# Refining a helical minibinder against a bacterial dehydratase

A phenylalanine on a β-strand marks this site on bacterial 4a-hydroxytetrahydrobiopterin dehydratase, beside a helix bearing small and aliphatic side chains. The starting design, a 90-residue minibinder, laid two helices across this surface.

Target sequence: MEDKTPLNEEEVAQALRTLPGWRVEGKELCKDYRFENFQQINRFLPRLAATIVEQNHHPDFVFAPGEKRLSIRTTTHSTGGLTQADLDLARALEREARS

Starting binder: DEIEIKLEIDPSASAKLKKKIIALFIKDLAKSLKKMIENDGDEDDIMDFAKALKNAIKKIEKKFGVKIKLKLEKDDDDFLDKLKKFFEKN

Predicted starting complex, target first:
């Protein structure tokens, strides 16, 4: 079980300093993305899909298209907590959201 | 009338894990579309989301070399028929 060690609170807190809008809720790392229009959504959705596949780590998400909102939660289910995989996913998503 | 959205992805032994992740992602987006329809969402917003979903599918097909088909079942409604035909186009 390589690199599936849960992160401690200090490690998570430090990572959150560089992940704007991300927060911890229970054992999940969460963010709500809000979009101004469907053109932004159209650009982001394929990038989200590609990121999930490339990171080999699938978040839980709820997409409310009428509100133009995407709520993302990630955790490492096999450990019941957060791992580096969750942080790497969040960082990759932030890179795609800015481009 | 109830609406059913079916997801079909071509099988390939060499890409089973990636196809599973793609299927989960597309299934979640299809669920969001279904909820908009079931909640009598604005038809223009539903069509805009359908366009975004179809574009995401095309980009995923190209990037990962897969074929994805999203089918809308049971449409006694003019708008639902329009939406079904939209997903049937390439």
């Amino acid at each position: 079980m390589e690199d599936k060690t849960p992160l401690n609170e200090e490690e998570v807190a430090q990572a959150l300093r560089t992940l704007p809008g991300w927060r911890v809720e229970g054992k999940e790392l969460c963010k709500d993305y809000r979009f101004e229009n469907f053109q932004q959504i159209n650009r982001f959705l394929p990038r989200l899909a590609a990121t999930i596949v490339e990171q080999n780590h699938h978040p839980d998400f709820v997409f409310a298209p009428g509100e133009k909102r995407l709520s993302i939660r990630t955790t490492t289910h096999s450990t019941g907590g957060l791992t580096q995989a969750d942080l790497d996913l969040a960082r990759a998503l932030e890179r795609e959201a800015r481009s | 009338d109830e609406i059913e959205i079916k997801l079909e992805i071509d099988p390939s032994a060499s890409a089973k894990l990636k196809k599973k992740i793609i299927a989960l992602f597309i299934k979640d987006l299809a669920k969001s579309l279904k909820k908009m329809i079931e909640n009598d969402g604005d038809e223009d917003d539903i069509m805009d989301f359908a366009k975004a979903l179809k574009n995401a599918i095309k980009k995923i097909e190209k990037k990962f070399g897969v074929k994805i088909k999203l089918k809308l079942e049971k449409d006694d409604d003019d708008f639902l028929d329009k939406l079904k035909k939209f997903f049937e186009k390439n």

All structures here were modelled, so read every effect on binding as a prediction, not a measurement. Each variant was built from, and compared with, the current lead, meaning the best design up to that point. Substitutions always refer to the binder.

## Helix 1, from target N56 to P65

L17R replaced a leucine that only grazed target N56. The variant was predicted to gain affinity and became the current lead. The arginine packed against N56, probably because its longer side chain could reach that polar loop residue.

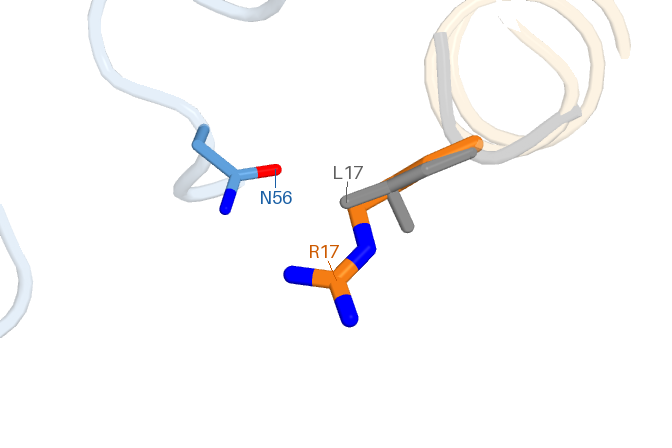
Binder substitution L17R beside target N56, with the old side chain in gray, the new one in orange and the target's residues in blue. The close-ups each come from a single predicted structure, whose polar contacts are dashed; the text follows the consensus of the predictions, so the two can differ.

I21L changed an isoleucine resting on target I52, V53 and N56. In the model it behaved as an equivalent binder and was not kept. Leucine gave up N56 but still covered I52 and V53, suggesting that either isomer suited this hydrophobic patch.

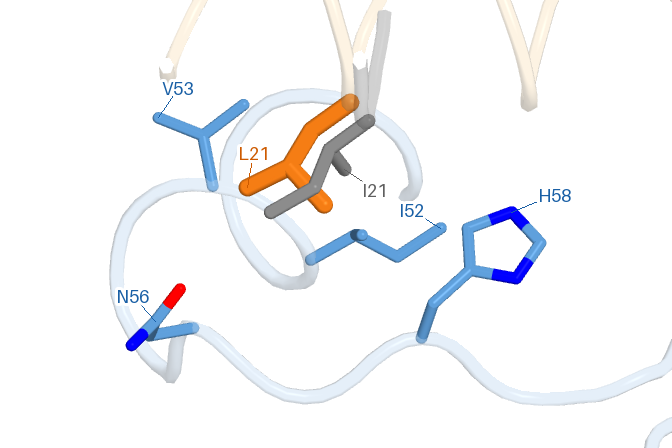
I21L with target I52, V53, N56 and H58.

D28P altered an aspartate lying against target F61, the strand phenylalanine. The variant was computed to bind worse than the current lead and was dropped. Proline still touched F61, but binder F49 lost target P65 and binder N55 lost its hydrogen bond to target N42. Lacking a backbone NH, proline may have distorted the helix.

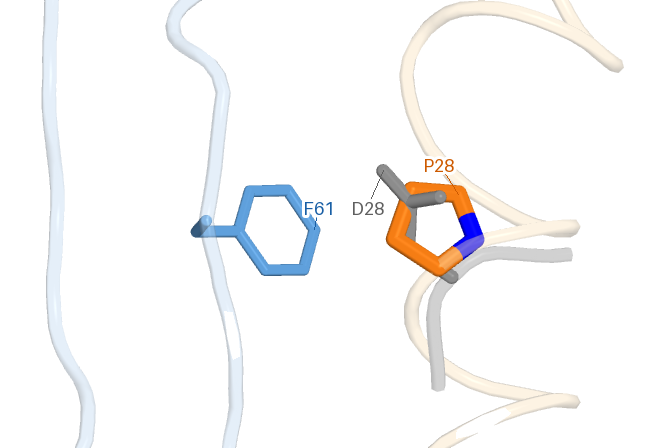
D28P beside target F61.

R17M, I22L and M36L came together. In the binder, R17 had packed on target N56, I22 had brushed target V53, and M36 had rested on target P65. Predicted binding worsened, and the set was discarded. The new leucines packed on V53 and P65, but methionine scarcely reached N56, and binder D45 and F49 lost target F38. Removing the arginine plausibly contributed, though no substitution was isolated.

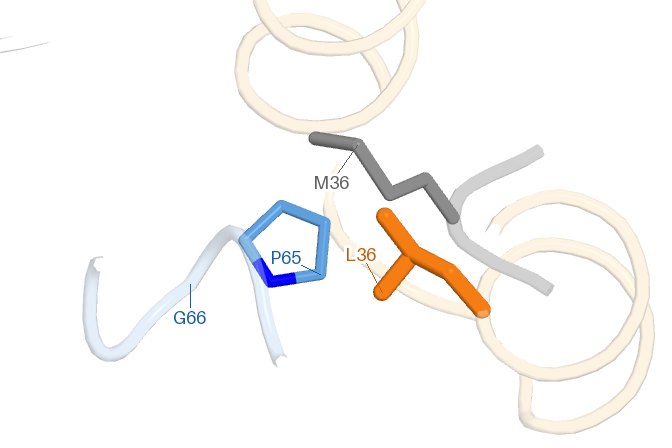
M36L near target P65 and G66.

## Along the target helix and strand

A56W replaced a helix 2 alanine tucked against target L45 and P46. It was predicted to leave the binder far poorer and was rejected. No reliable binding arrangement emerged, most likely because tryptophan could not fit where the helices approached so closely.

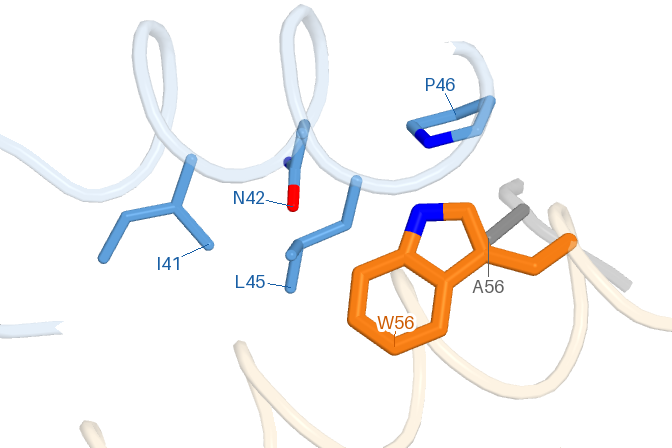
A56W with target I41, N42, L45 and P46.

F64Q exchanged a phenylalanine covering target A50 and V53. This variant lost affinity in the prediction and was set aside. Glutamine retained only V53, and binder S32 lost its hydrogen bond to the backbone of target F63. A polar amide was probably a poor cover for these nonpolar residues.

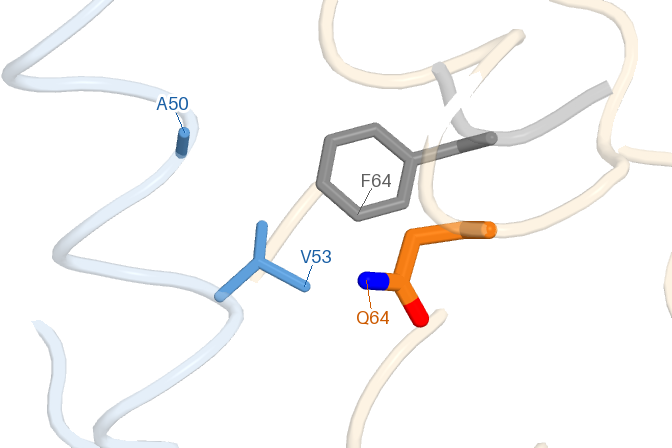
F64Q beside target A50 and V53.

S32Q was paired with A56T. The serine had hydrogen-bonded to the backbone of target F63 and touched F63 and P65, while the alanine had contacted target L45 and P46. The pair behaved as an improved binder in the model and became the current lead. Glutamine hydrogen-bonded to the backbone of target F61 and F63, and threonine rested on P46. An amide can donate and accept hydrogen bonds, which suits an exposed strand edge, but the credit could not be divided between the substitutions.

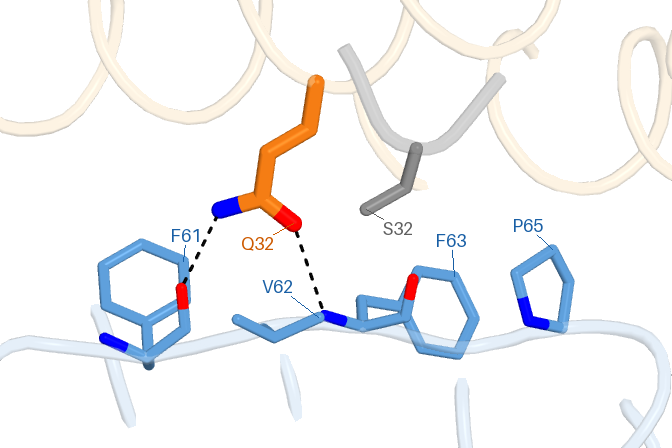
S32Q alongside target F61, V62, F63 and P65.

K18N, I21M and T56V followed. Binder K18 had touched target V53, binder I21 had spanned target I52, V53 and N56 through H58, and binder T56 had touched target P46. The variant was expected to bind as well as the current lead and was not adopted. Asparagine kept V53, methionine lost I52, and valine added target L45. Valine resembles threonine in shape, so it probably fitted the same narrow space.

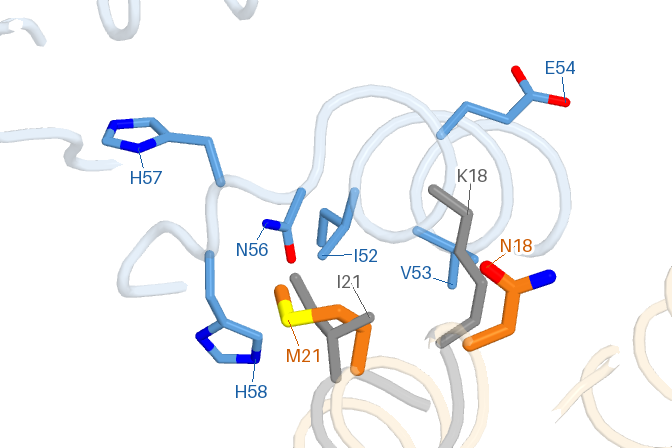
I21M and K18N with target I52, V53, E54, N56, H57 and H58.

F25Y, D45Y and K51R were combined. Binder F25 had nestled among target L48, A49, I52 and F61, binder D45 had skimmed target P65 and G66, and binder K51 had packed on target F38. The computed verdict was weaker binding, so the lead stood. Binder Y25 kept the phenylalanine's contacts and hydrogen-bonded to the backbone of target L45, whereas binder Y45 and R51 hardly met the target. Burying a hydroxyl or losing packing on F38 may have outweighed the new bond.

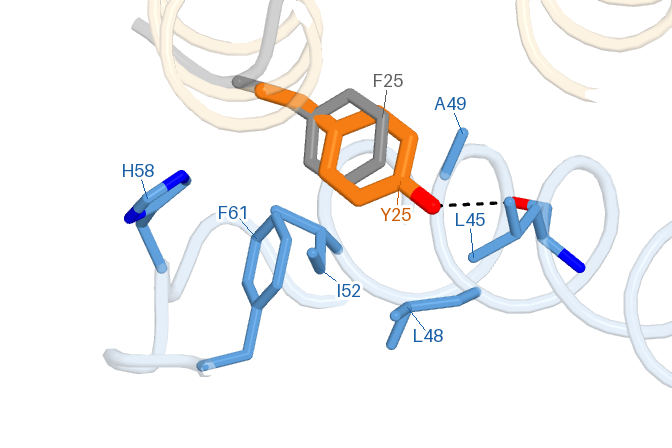
F25Y among target L45, L48, A49, I52, H58 and F61.

## Around target P65, F38 and the neighboring helix

M36Y replaced the methionine on target P65. It was predicted to make a better binder and was carried forward. Tyrosine also packed on P65, and elsewhere binder R17 gained a hydrogen bond to target N56. Aromatic rings stack well against proline, a plausible source of the gain.

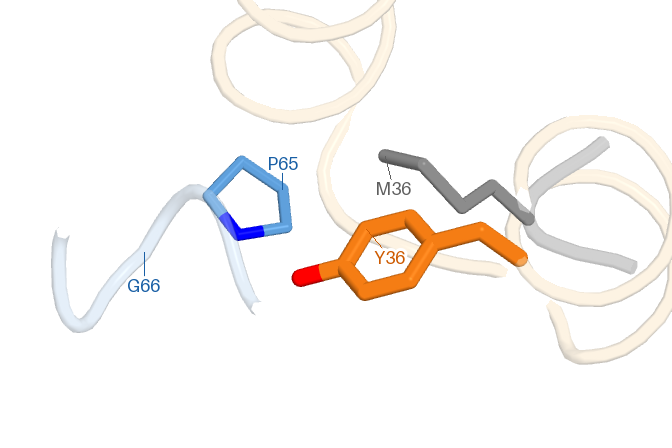
M36Y near target P65 and G66.

Q32I, N55T and K59Y arrived together. Binder Q32 had hydrogen-bonded to the target strand, binder N55 to the backbone of target N42, and binder K59 had leaned on target P46. The variant kept its predicted affinity, and the lead was unchanged. Isoleucine packed on target F61 and F63, threonine hydrogen-bonded to N42, and tyrosine covered target P46 and A50. The added packing may have offset the lost strand bonds.

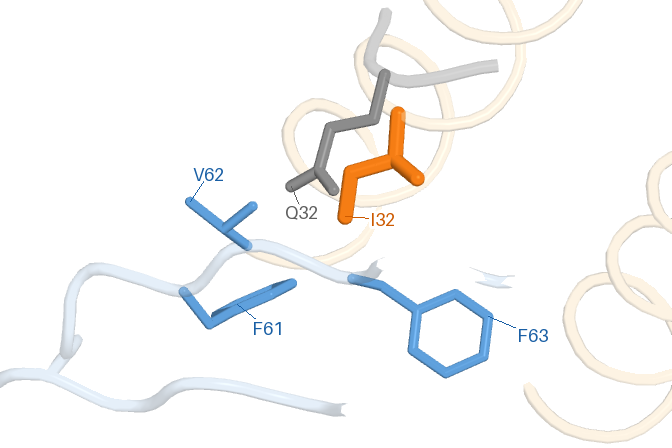
Q32I alongside target F61, V62 and F63.

D48N changed an aspartate touching target F38. It was modelled as an equivalent binder and was not retained. Asparagine made the same contact, suggesting that the charge mattered little.

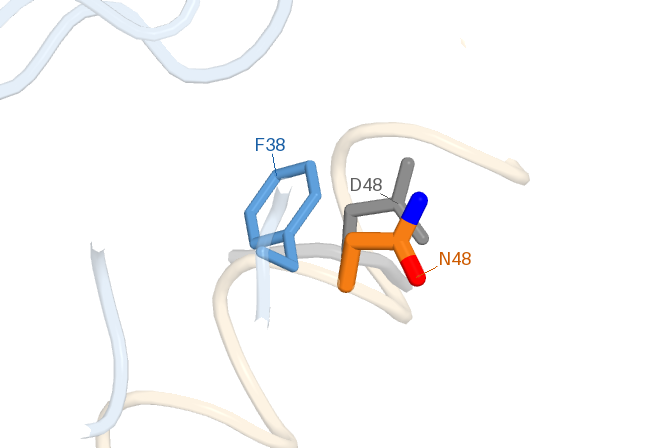
D48N beside target F38.

I21L was tried on this newer lead, where the isoleucine contacted target I52 and V53. The variant was computed to be as good a binder as the current lead, which stayed in place. Leucine touched the same residues, consistent with a conservative exchange.

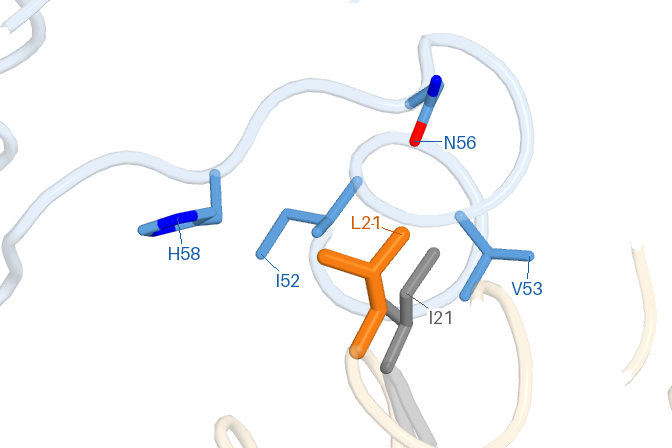
I21L near target I52, V53, N56 and H58.

F49M replaced a phenylalanine packed on target F63 and P65. Predicted binding held steady, and the substitution was left out. Methionine preserved these contacts, so a flexible hydrophobic chain apparently served as well as a ring.

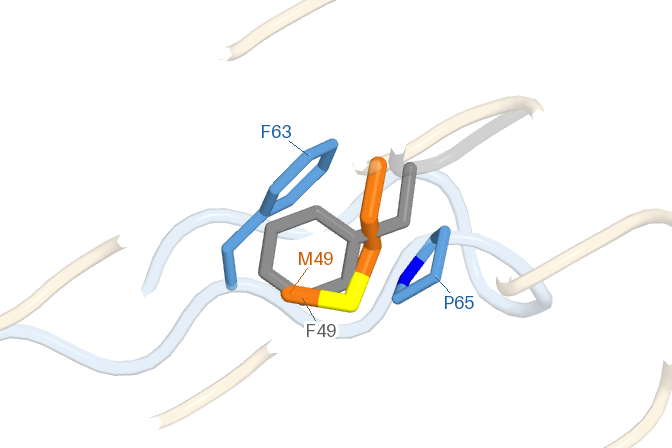
F49M with target F63 and P65.

## The target helix from N42 to V53, and the adjacent strand

I21L was next combined with N55I and K59Y. Binder I21 had touched target I52 and V53, binder N55 had packed on and hydrogen-bonded to target N42, and binder K59 had contacted target P46. The set was predicted to yield a better binder and became the current lead. Leucine met target V53 and N56, isoleucine packed on N42 without a hydrogen bond, and tyrosine lay across target P46 and R47. Since I21L alone had made no predicted difference, the helix 2 substitutions probably contributed through broader packing, though neither was tested singly.

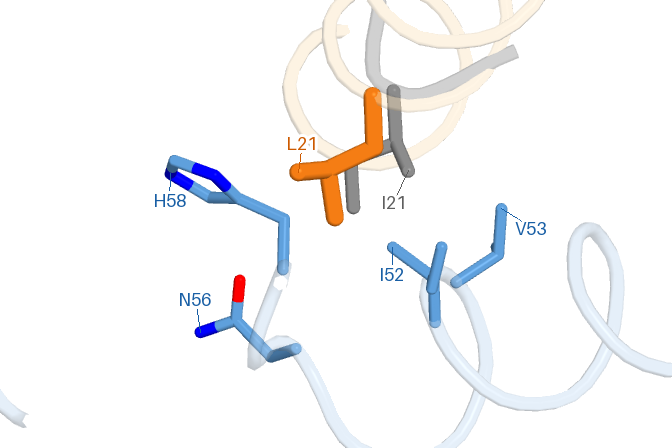
I21L shown with target I52, V53, N56 and H58.

F25K, Q32W and D48I changed the phenylalanine among target L48, A49, I52 and F61, the glutamine bonded to the strand, and the aspartate on target F38. The variant suffered a large predicted loss of affinity and was rejected. The model could not place it on the target with confidence. A charge in the hydrophobic pocket or a bulky ring against the strand could each have been responsible.

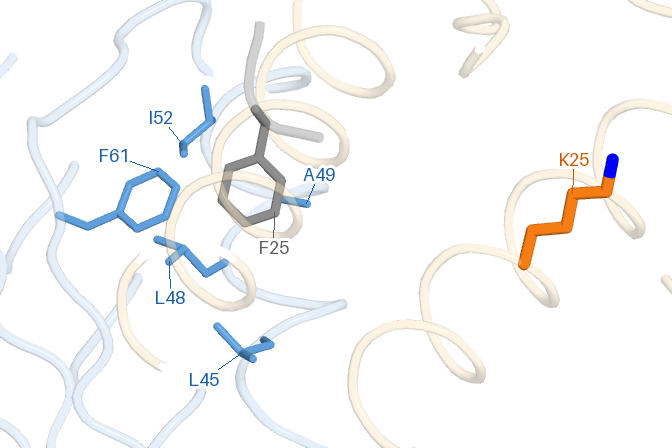
F25K, laid onto the earlier design's pose, with target L45, L48, A49, I52 and F61.

K18I replaced a lysine touching target V53. It behaved as an equivalent binder in the prediction and was not adopted. Isoleucine also packed on V53, presumably as the lysine's hydrocarbon stem had, while binder R17 lost its hydrogen bond to target N56.

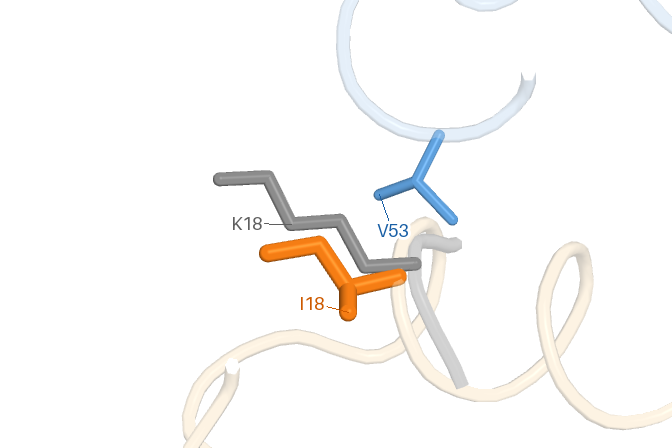
K18I beside target V53.

## The interface as a whole

The best design carried L17R, I21L, S32Q, M36Y, N55I, A56T and K59Y. It was predicted to bind far better than the starting design, with a confidently modelled interface.

Final binder: DEIEIKLEIDPSASAKRKKKLIALFIKDLAKQLKKYIENDGDEDDIMDFAKALKITIKYIEKKFGVKIKLKLEKDDDDFLDKLKKFFEKN

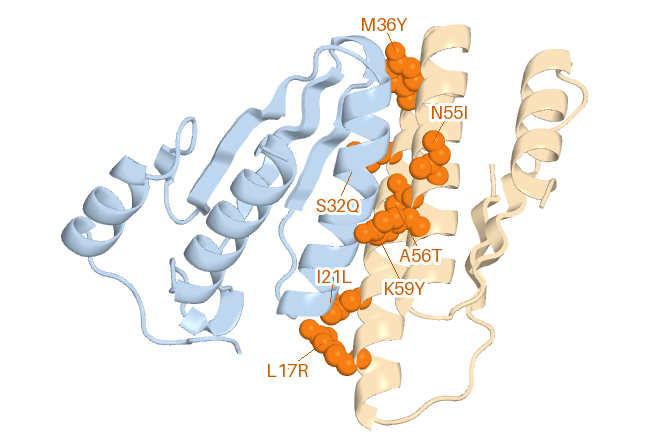
The final complex, with the target in pale blue, the binder in pale orange and the side chains that differ from the start as orange spheres.

The predictions favored a hydrophobic center, with binder F25 among target L48, A49, I52 and F61, binder F64 over target A50 and V53, and an aliphatic residue at binder position 21. Near target P65, they favored tyrosine at binder position 36 and accepted phenylalanine or methionine at 49. At the polar margin, they preferred arginine at binder position 17 for target N56. Binder K63 formed a salt bridge with target E54, although its value went untested.

As parts of combinations, the predictions favored binder Q32 along the strand backbone and binder I55, T56 and Y59 against target N42, P46 and R47. They argued against proline at binder position 28, a bulky residue at 56 and a polar one at 64. Less certainly, because other substitutions came with them, they also disfavored polar or charged groups at 25 and tryptophan at 32.